User: I'd like to learn what makes a nanobody better against one target, candidate by candidate. Residues are numbered sequentially along each chain.

Target, bacterial DNA-directed RNA polymerase subunit alpha: MDEEAIRIRKLLRMTVDELELSVRSHNCLMAANIKTIGDLVRRDEQEMLKFRNFGRKSLSELSKILEEKGIHFGMDVDSYLRKGDD

Starting nanobody: QVQLQESGGGLVQPGGSLRLSCAASGRTFGIVDMSWFRQAPGKEREFVAVARRIGGRTFYADSVQGRFTVSRDDAKNTVYLQMNSLKPEDTAVYYCAIIIRYSSGLHRRYWGQGTQVTVSA

This is the structural model for those sequences.
Amino acid sequence: MDEEAIRIRKLLRMTVDELELSVRSHNCLMAANIKTIGDLVRRDEQEMLKFRNFGRKSLSELSKILEEKGIHFGMDVDSYLRKGDD
Amino acid sequence: QVQLQESGGGLVQPGGSLRLSCAASGRTFGIVDMSWFRQAPGKEREFVAVARRIGGRTFYADSVQGRFTVSRDDAKNTVYLQMNSLKPEDTAVYYCAIIIRYSSGLHRRYWGQGTQVTVSA
Repeated sequence: MDEEAIRIRKLLRMTVDELELSVRSHNCLMAANIKTIGDLVRRDEQEMLKFRNFGRKSLSELSKILEEKGIHFGMDVDSYLRKGDD
Repeated sequence: QVQLQESGGGLVQPGGSLRLSCAASGRTFGIVDMSWFRQAPGKEREFVAVARRIGGRTFYADSVQGRFTVSRDDAKNTVYLQMNSLKPEDTAVYYCAIIIRYSSGLHRRYWGQGTQVTVSA
């Protein structure tokens, strides 16, 4: 596993609190029981838009932050978090 | 190997327009995101825009929303940035970036070398 993959694995294990989201976006994620960044990005954008009070503004906020970190919605999180890689 | 080549930068007056292009070549299967970032002198590189493969969604930094349009031509592995109503604060080196998803399920981001955009009277 290369350095970028190790960096992403660590990022995916962090809580969504690390994203410093607006209060509205943070509350939407908590209500959806999305705790970690991995939980967040394993979902695609269409799934996210179905959550209560999660709209296109929240999607845009999150998509910017994720792209800055080199990640995005719809990732194969399990490939980063494999049991044997611990 | 993946290589990214930006073009279309230059000098333009305030209120003017420029269109940036970035072509990806080499091992380009699995491109997911095609995006633009910029870096002004003495500042950190910042997100400008992204075009997602799935759903055709685009997202923009607040500072360029409504003035810039990102688009992609997947047949040519090329991303574009149409920049309208340019302002002196848009002056920066503009970088193309892509994210490729490999069959392993892992992703890797690649960067271009940048193209200068200068907005000056």

How does the starting design sit?

Advisor: First, a caution: nobody has measured this binding, and both the structures and the verdicts are computed. In the model, the binder's CDR1 and framework residues Phe37 and Phe47 gather around the target's Glu67. Ser35 hydrogen-bonds to that glutamate, while Asp33 brings a like charge close to it. In CDR2, Arg52 forms a salt bridge with the target's Glu45, and Phe59 packs on Leu59, Ser60 and Ser63. CDR3 spans the target's loops: Ile99 lies on Gly70 and His72, His107 contacts His72, Met75 and Tyr80, Arg108 pairs with Asp2, and Arg109's side chain hydrogen-bonds to the backbone of Glu67.

User: Is predicted binding impaired by three mutations together: Arg57 to Val in CDR2, plus Arg108 to Tyr and Arg109 to Asp in CDR3?

Advisor: Yes, badly impaired, by prediction. The starting design stays the best. Arg57 packed on the target's Glu45, Arg108 paired with Asp2, and Arg109 held the Glu67 backbone. The model can't place this candidate reliably, so its new contacts are unknown. A likely reason is charge: two arginines are lost near target acids, and Asp109 adds a negative charge beside Glu67. The three effects can't be separated.

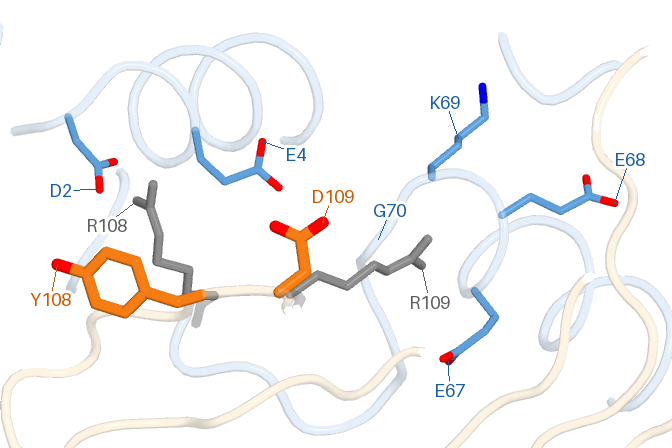
Arg109 to Asp and Arg108 to Tyr laid onto the earlier design's pose, near target residues Asp2, Glu67 and Gly70, with old side chains gray, new ones orange and the target blue. Throughout, dashed lines are the polar contacts of just the one model drawn; only those that persist from model to model count as bonds in the text.

User: Is the candidate with Asp33 to Ala, Phe59 to Tyr and Arg109 to Lys predicted to be a stronger binder than the best design so far?

Advisor: No, it is predicted to be far weaker, and the starting design remains the best. Asp33 sat by the target's Glu67 and His72, Phe59 packed on Leu59, Ser60 and Ser63, and Arg109 reached the Glu67 backbone. No trustworthy placement emerges for the replacements. Ala33 removes an awkward like charge but also all polarity, Tyr59 adds a hydroxyl to a packed ring, and Lys109 keeps the charge on a different head group. Which change does the harm is unclear.

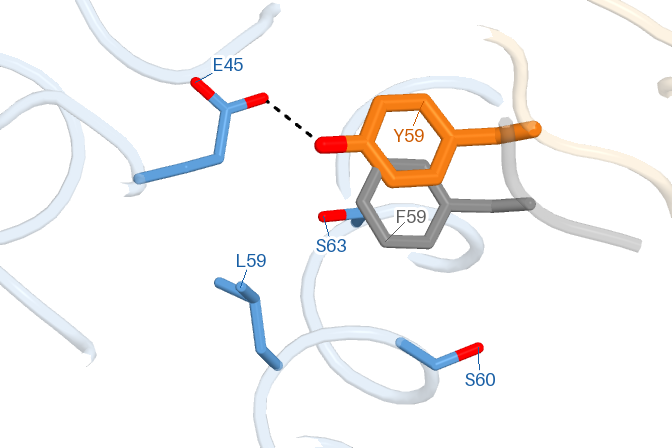
Phe59 to Tyr, with target residues Glu45, Leu59, Ser60 and Ser63.

User: Do Arg57 to Lys, Ser104 to Asp and Arg109 to Ser improve the modelled affinity?

Advisor: No, modelled affinity drops sharply, so the starting design is kept. Arg57 had packed on the target's Glu45, Ser104 had used its backbone to hydrogen-bond with Ser79, and Arg109 had held the Glu67 backbone. The candidate's pose is too uncertain to show what replaces them. Lys57 keeps its positive charge, so a plausible inference points to Ser109, which is too short to reach as arginine did. Asp104 could also contribute.

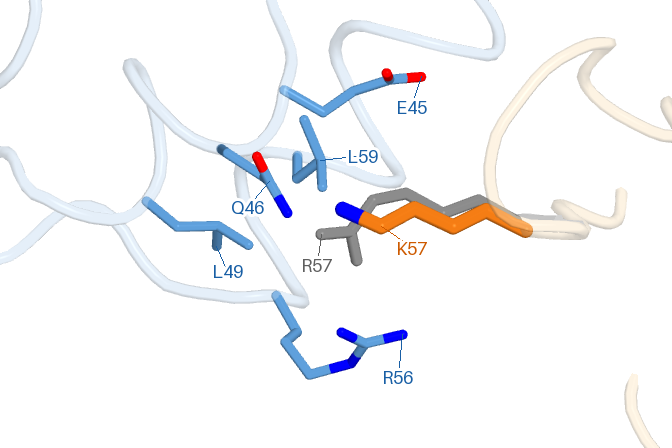
Arg57 to Lys laid onto the earlier design's pose, near target residues Glu45, Gln46, Leu49, Arg56 and Leu59.

User: Is predicted binding lost with Phe59 to Lys in CDR2 and Ile99 to Leu in CDR3?

Advisor: Yes, it is predicted to decline by a wide margin, and the best design is unchanged. Phe59 lay against the target's Leu59, Ser60 and Ser63, while Ile99 packed on Gly70 and His72. The modelled complex is unsettled, leaving no new contacts to compare. Lys59 probably suits the site poorly, since it puts a charge where an aromatic ring had packed against a leucine. Leu99 is a milder swap, but its share isn't isolated.

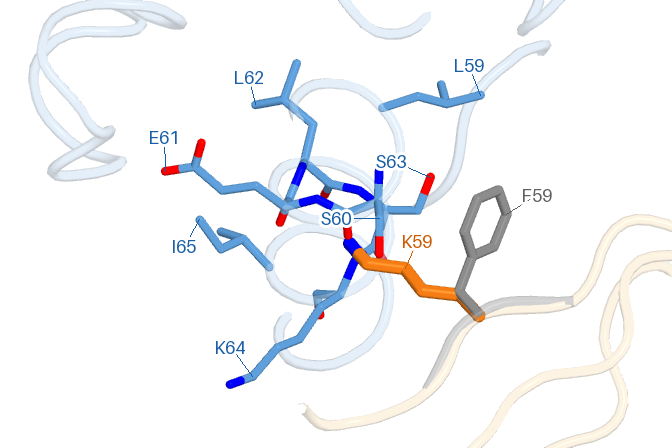
Phe59 to Lys laid onto the earlier design's pose, near target residues Leu59, Ser60, Ser63 and Lys64.

User: If we introduce Arg52 to His and Arg109 to Asn, should we expect the binder to improve?

Advisor: No, expect a steep decline, according to the predictions. The starting design still leads. Arg52 was busy: a salt bridge with the target's Glu45, contact with His72, and a side-chain hydrogen bond to the Phe73 backbone. Arg109 held the Glu67 backbone. The model gives no dependable view of His52 or Asn109. Both replacements are shorter and less positively charged, which may cost those links, though the two mutations can't be told apart.

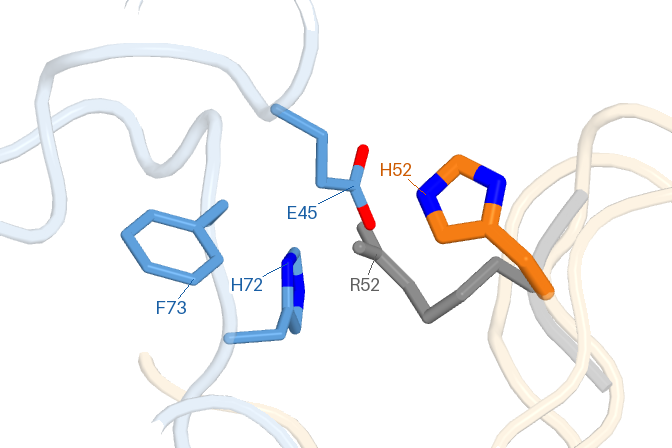
Arg52 to His laid onto the earlier design's pose, near target residues Glu45, His72 and Phe73.

User: Is predicted binding impaired by Asp33 to Asn in CDR1 with His107 to Ser in CDR3?

Advisor: Not at all; it is predicted to be enhanced, and both mutations are carried forward. Asp33 had set a like charge near the target's Glu67; Asn33 hydrogen-bonds to that residue instead. Ser107 gives up the histidine's packing on His72 and Met75 but keeps the hydrogen bond to His72 and the backbone one to Tyr80. Nearby, the binder's Arg101 gains a hydrogen bond to the Gly74 backbone, while Arg52 loses its contacts with His72. Relief of the charge clash is a reasonable inference, but the pair was tried together.

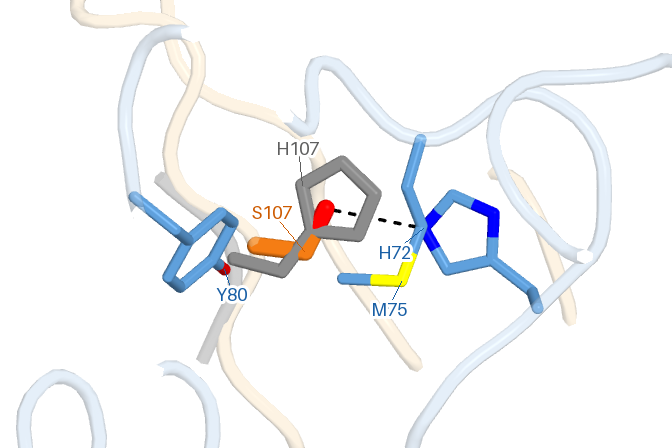
His107 to Ser, with target residues His72, Met75 and Tyr80.

User: Is the candidate with Gly105 to Ile, in CDR3, predicted to be a stronger binder than the best design so far?

Advisor: No, it is predicted to be much weaker, and the best design keeps Gly105. That glycine only grazes the target's Asp76, Ser79 and Tyr80. With isoleucine, the model no longer settles on a reliable arrangement. This is a single mutation, so the predicted loss belongs to it. The probable reason is size: a branched side chain needs room that glycine did not.

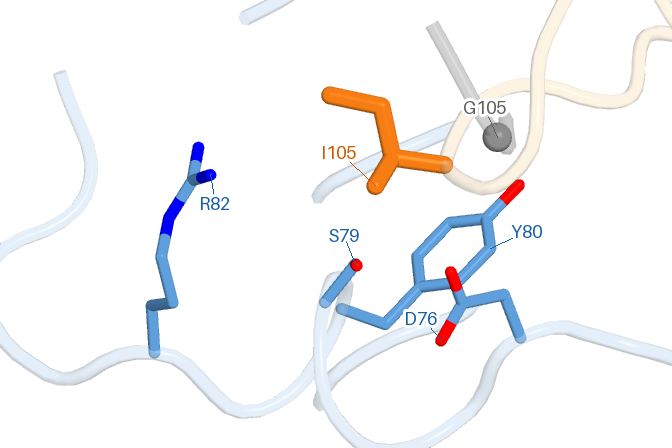
Gly105 to Ile, with target residues Asp76, Ser79, Tyr80 and Arg82.

User: Does Arg52 to Ile improve the modelled affinity?

Advisor: Yes, modelled affinity improves, and Ile52 is carried forward. This looks odd from the contacts alone. Arg52 had a salt bridge with the target's Glu45 and a hydrogen bond to the Phe73 backbone; Ile52 merely brushes Glu45 and Ser63. Elsewhere, the binder's Arg109 loses a hydrogen bond to the Glu68 backbone but also moves away from the like charge of Arg7. The contacts don't explain the gain. One possibility is that arginine pays more than isoleucine to shed water at the interface.

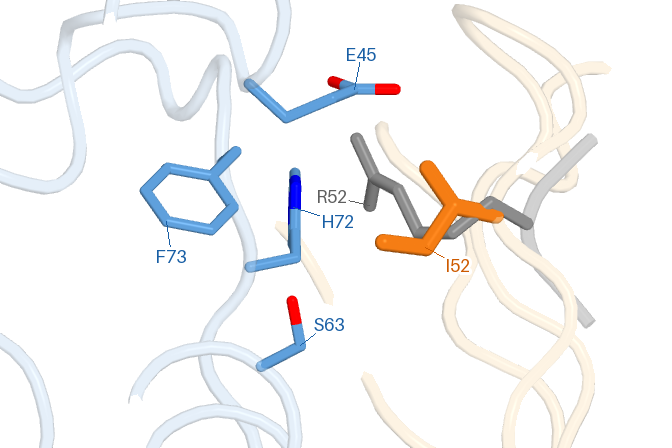
Arg52 to Ile, with target residues Glu45, Ser63, His72 and Phe73.

User: Is predicted binding lost with Val50 to His, Leu106 to Ile and Arg109 to Tyr?

Advisor: Yes, a large decline is predicted, and the best design stands. Val50 packed on the target's Glu67, Leu106 on Ser79 and Tyr80, and Arg109 held the Glu67 backbone. Where the new side chains would rest can't be read from so uncertain a model. Tyr109 lacks arginine's positive charge, a likely handicap near Glu67, but His50 and Ile106 changed at the same time.

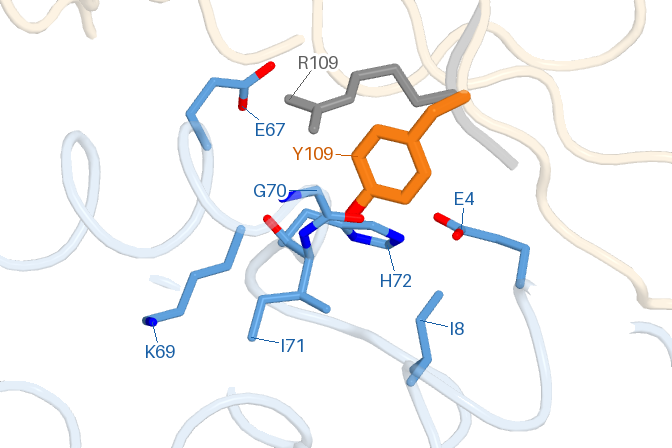
Arg109 to Tyr laid onto the earlier design's pose, near target residues Glu4, Ile8, Glu67, Gly70 and His72.

User: If we introduce Gly55 to Lys, Ser107 to Asp and Arg109 to Ser, should we expect the binder to improve?

Advisor: No, the predictions point to a heavy loss, and none of the three is kept. Gly55 had only light contact with the target's Glu45 and Gln46. Ser107 hydrogen-bonded to His72 and, through its backbone, to Tyr80; Arg109 held the Glu67 backbone. The model offers no firm pose for the new set. Lys55 might have been drawn to Glu45, so the losses at 107 and 109 seem likelier culprits, without proof of which.

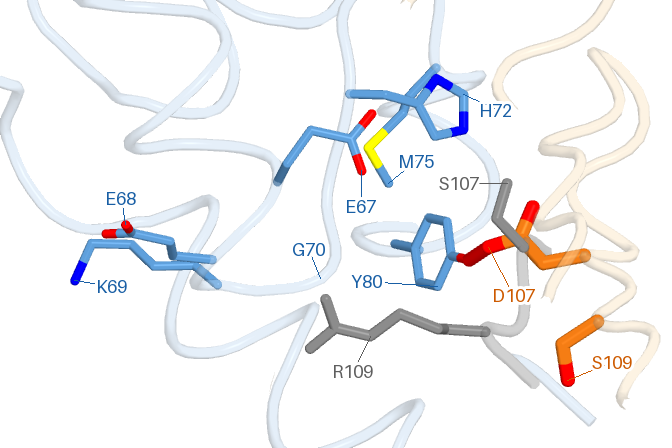
Ser107 to Asp and Arg109 to Ser, with target residues Glu67, Gly70, His72, Met75 and Tyr80.

User: Is predicted binding impaired by Ile54 to Ser, in CDR2?

Advisor: No, it is predicted to be preserved, at about the same level. With no gain, the best design keeps Ile54. That isoleucine only skims the target's Asp44 and Glu45, and Ser54 makes no lasting contact at all. The likely reason for the flat result is that there was little contact to lose.

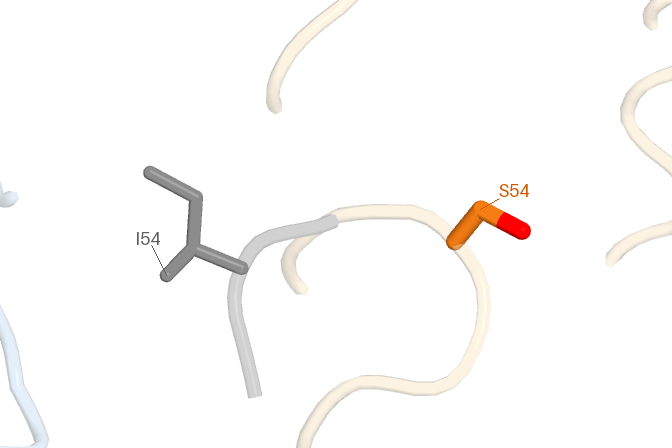
Ile54 to Ser, the old binder laid onto the new pose, with no target residue close enough to be drawn.

User: Is the candidate that combines Ile54 to Ser with Arg57 to Phe and Arg101 to Lys predicted to be a stronger binder than the best design so far?

Advisor: Yes, predicted stronger, and all three mutations are carried forward. Arg57 had come close to the target's Arg56, like charge against like. Phe57 instead packs on Glu45, Leu49 and Leu59. Lys101 packs on His72 and hydrogen-bonds to the Gly74 backbone, where Arg101 had made only slight contact. Ser54 still just skims Asp44 and Glu45. Since Ser54 alone was neutral, the gain more likely comes from Phe57, Lys101 or both, but nothing separates them.

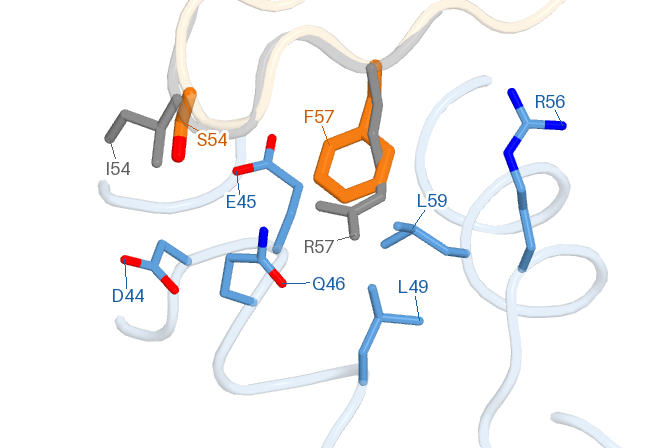
Arg57 to Phe and Ile54 to Ser, with target residues Asp44, Glu45, Leu49, Arg56 and Leu59.

User: Do Ser54 to Gly and Ser107 to Glu improve the modelled affinity?

Advisor: No, modelled affinity falls a long way, and both serines stay. Ser54 was making only faint contact with the target's Asp44 and Glu45, whereas Ser107 hydrogen-bonded to His72 and, through its backbone, to Tyr80. The candidate has no reliable modelled position. Glu107 is the likelier problem, being larger and negatively charged where a small neutral side chain fitted, but Gly54 came with it.

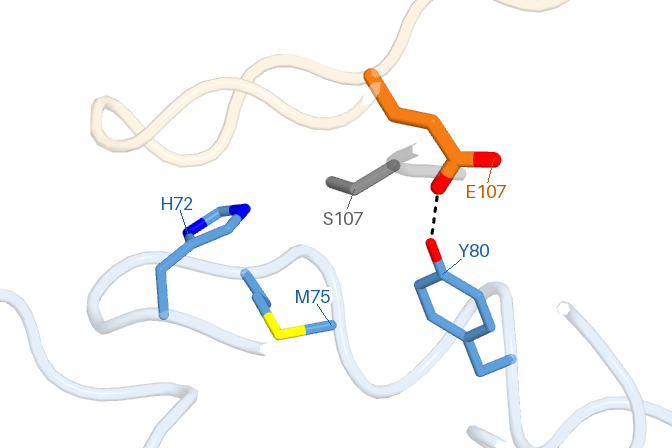
Ser107 to Glu, with target residues His72, Met75 and Tyr80.

User: Is predicted binding lost with Thr58 to Tyr in CDR2 and Ser104 to Tyr in CDR3?

Advisor: No, it is predicted to hold steady, so the best design is unchanged. Thr58 and Ser104 each gave a backbone hydrogen bond, to the target's Arg56 and Ser79 respectively; both tyrosines make only glancing contact there. In exchange, the binder's Ser54 gains a hydrogen bond to Glu45 and Phe57 packs on Arg56, though Phe59 no longer does. These gains and losses may roughly cancel.

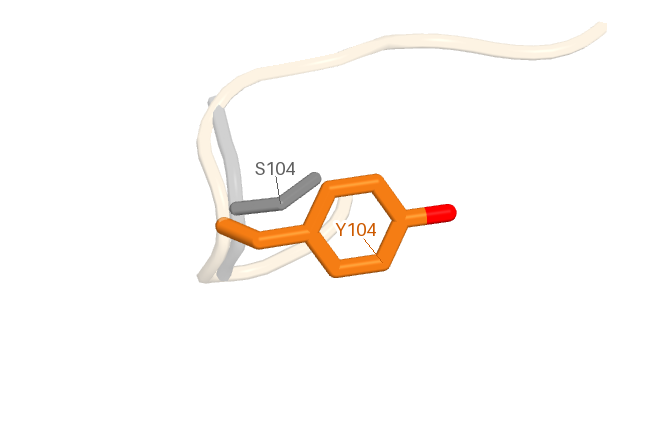
Ser104 to Tyr, with no target residue close enough to be drawn.

User: If we introduce Val50 to Tyr, Phe59 to Ser and Ser104 to Glu, should we expect the binder to improve?

Advisor: No, expect a large decline, by prediction, and the best design stays put. This time the pose is readable. Tyr50 packs on the target's Ser63 and Glu67, adding to valine's contact with Glu67. Glu104 keeps the backbone hydrogen bond to Ser79. Ser59 hydrogen-bonds to Ser60 but loses Phe59's packing on Arg56, Leu59 and Ser63. The binder's Ile99 and Arg109 also come off Gly70. Losing the aromatic surface at 59 is the likeliest cause, though not an isolated one.

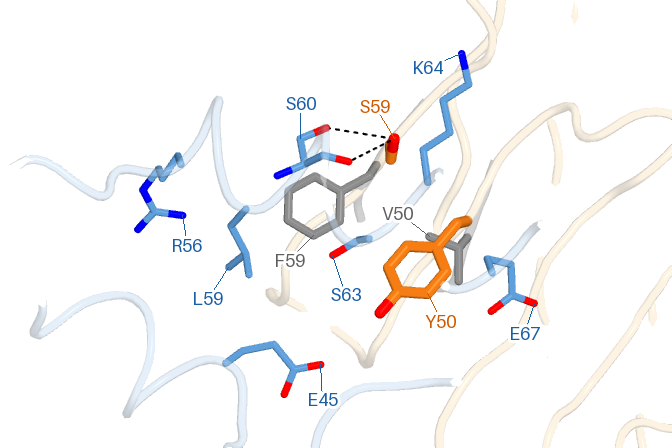
Phe59 to Ser and Val50 to Tyr, with target residues Arg56, Leu59, Ser60, Ser63, Lys64 and Glu67.

User: Is predicted binding impaired by Gly105 to Phe?

Advisor: Yes, it is predicted to be impaired, and Gly105 remains. Phe105 makes more contact than glycine did: it packs on the target's Ser79 and forms a backbone hydrogen bond to Tyr80. Those additions don't bring a better verdict. As with Ile105, the cost may lie in fitting a bulky side chain where glycine had none.

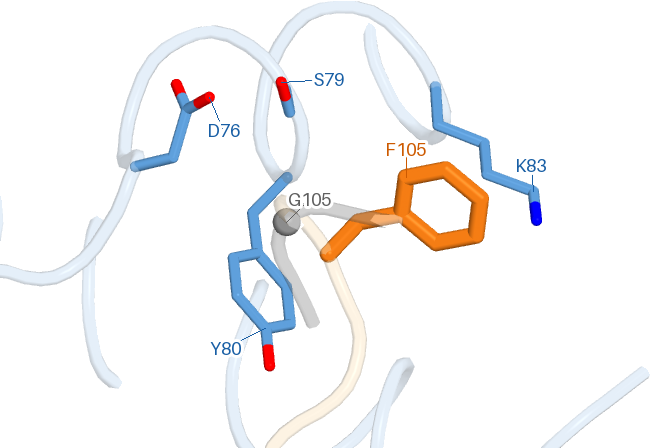
Gly105 to Phe, with target residues Asp76, Ser79, Tyr80 and Lys83.

User: Is the candidate with Ile52 to Arg, Ser54 to Pro and Ser107 to His predicted to be a stronger binder than the best design so far?

Advisor: No, it is predicted to be weaker, and the best design is kept. Arg52 regains its salt bridge with the target's Glu45 and its hydrogen bonds to His72 and the Phe73 backbone. His107 packs on Ile8 and Met75 and adds a hydrogen bond to the Gly70 backbone. Pro54 touches nothing steadily, Lys101 loses its hydrogen bond to the Gly74 backbone, and Arg109 leaves Gly70. The longer list of contacts doesn't explain a weaker prediction; the extra polar links may cost more than they return.

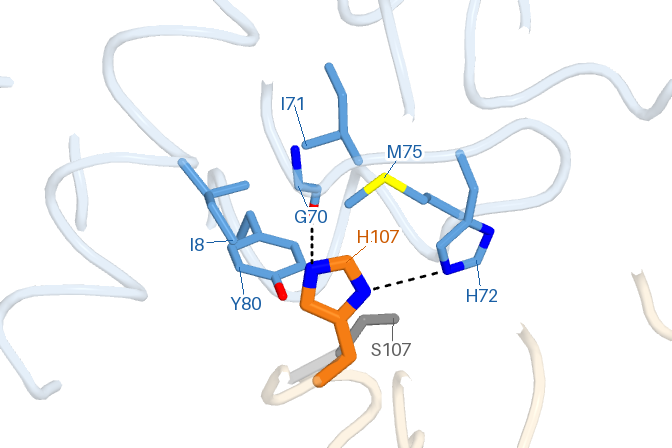
Ser107 to His, with target residues Ile8, Gly70, His72, Met75 and Tyr80.

User: Which design is the overall best, and what does this target want from a binder?

Advisor: The overall best carries Asn33, Ile52, Ser54, Phe57, Lys101 and Ser107, and is predicted to bind far better than the starting design.

Final nanobody: QVQLQESGGGLVQPGGSLRLSCAASGRTFGIVNMSWFRQAPGKEREFVAVAIRSGGFTFYADSVQGRFTVSRDDAKNTVYLQMNSLKPEDTAVYYCAIIIKYSSGLSRRYWGQGTQVTVSA

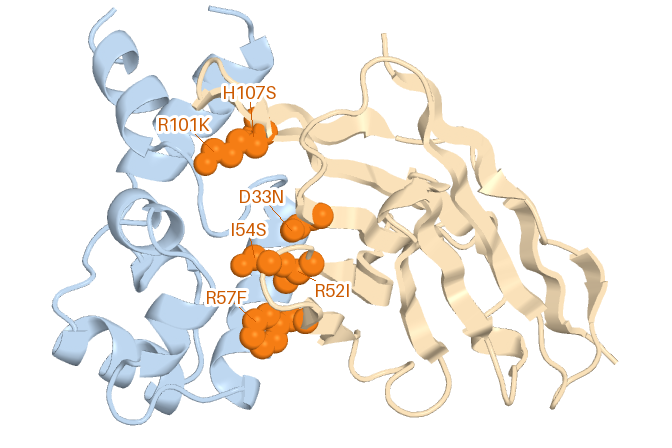
The whole final complex, target pale blue and binder pale orange, with the side chains that differ from the start as orange spheres.

The predictions favor a neutral polar centre facing the target's Glu67: Asn33 and Ser35 hydrogen-bond to it, with Phe37, Phe47 and Val50 packed around. Avoid a negative charge at 33, though Asn33 was tested only alongside Ser107.

Along the helix surface from Glu45 to Ser63, they favor hydrophobic side chains in CDR2. Ile52 has the clearest support, having gained alone. Phe57 belongs to a winning set, while Val57 and Lys57 fell in losing ones. Phe59 looks worth keeping, since Tyr, Lys and Ser there all sat in sets that fared far worse.

In CDR3, keep Gly105: both bulky replacements lost on their own. At 107 a small neutral serine is favored over Asp, Glu or a return to His, and at 101 lysine can reach the Gly74 backbone, though no test isolates either position. Keep Arg109, which holds the Glu67 backbone; every set that replaced it did far worse, even with lysine, but always with other changes present. Position 54 tolerates serine, and tyrosines at 58 and 104 together were neutral.

Above all, don't simply count contacts. Restoring a salt bridge at 52, or adding packing at 105, came with weaker predictions. What this surface seems to reward is fit: hydrophobic side chains over the helix, neutral polar groups by Glu67, and little bulk near Tyr80.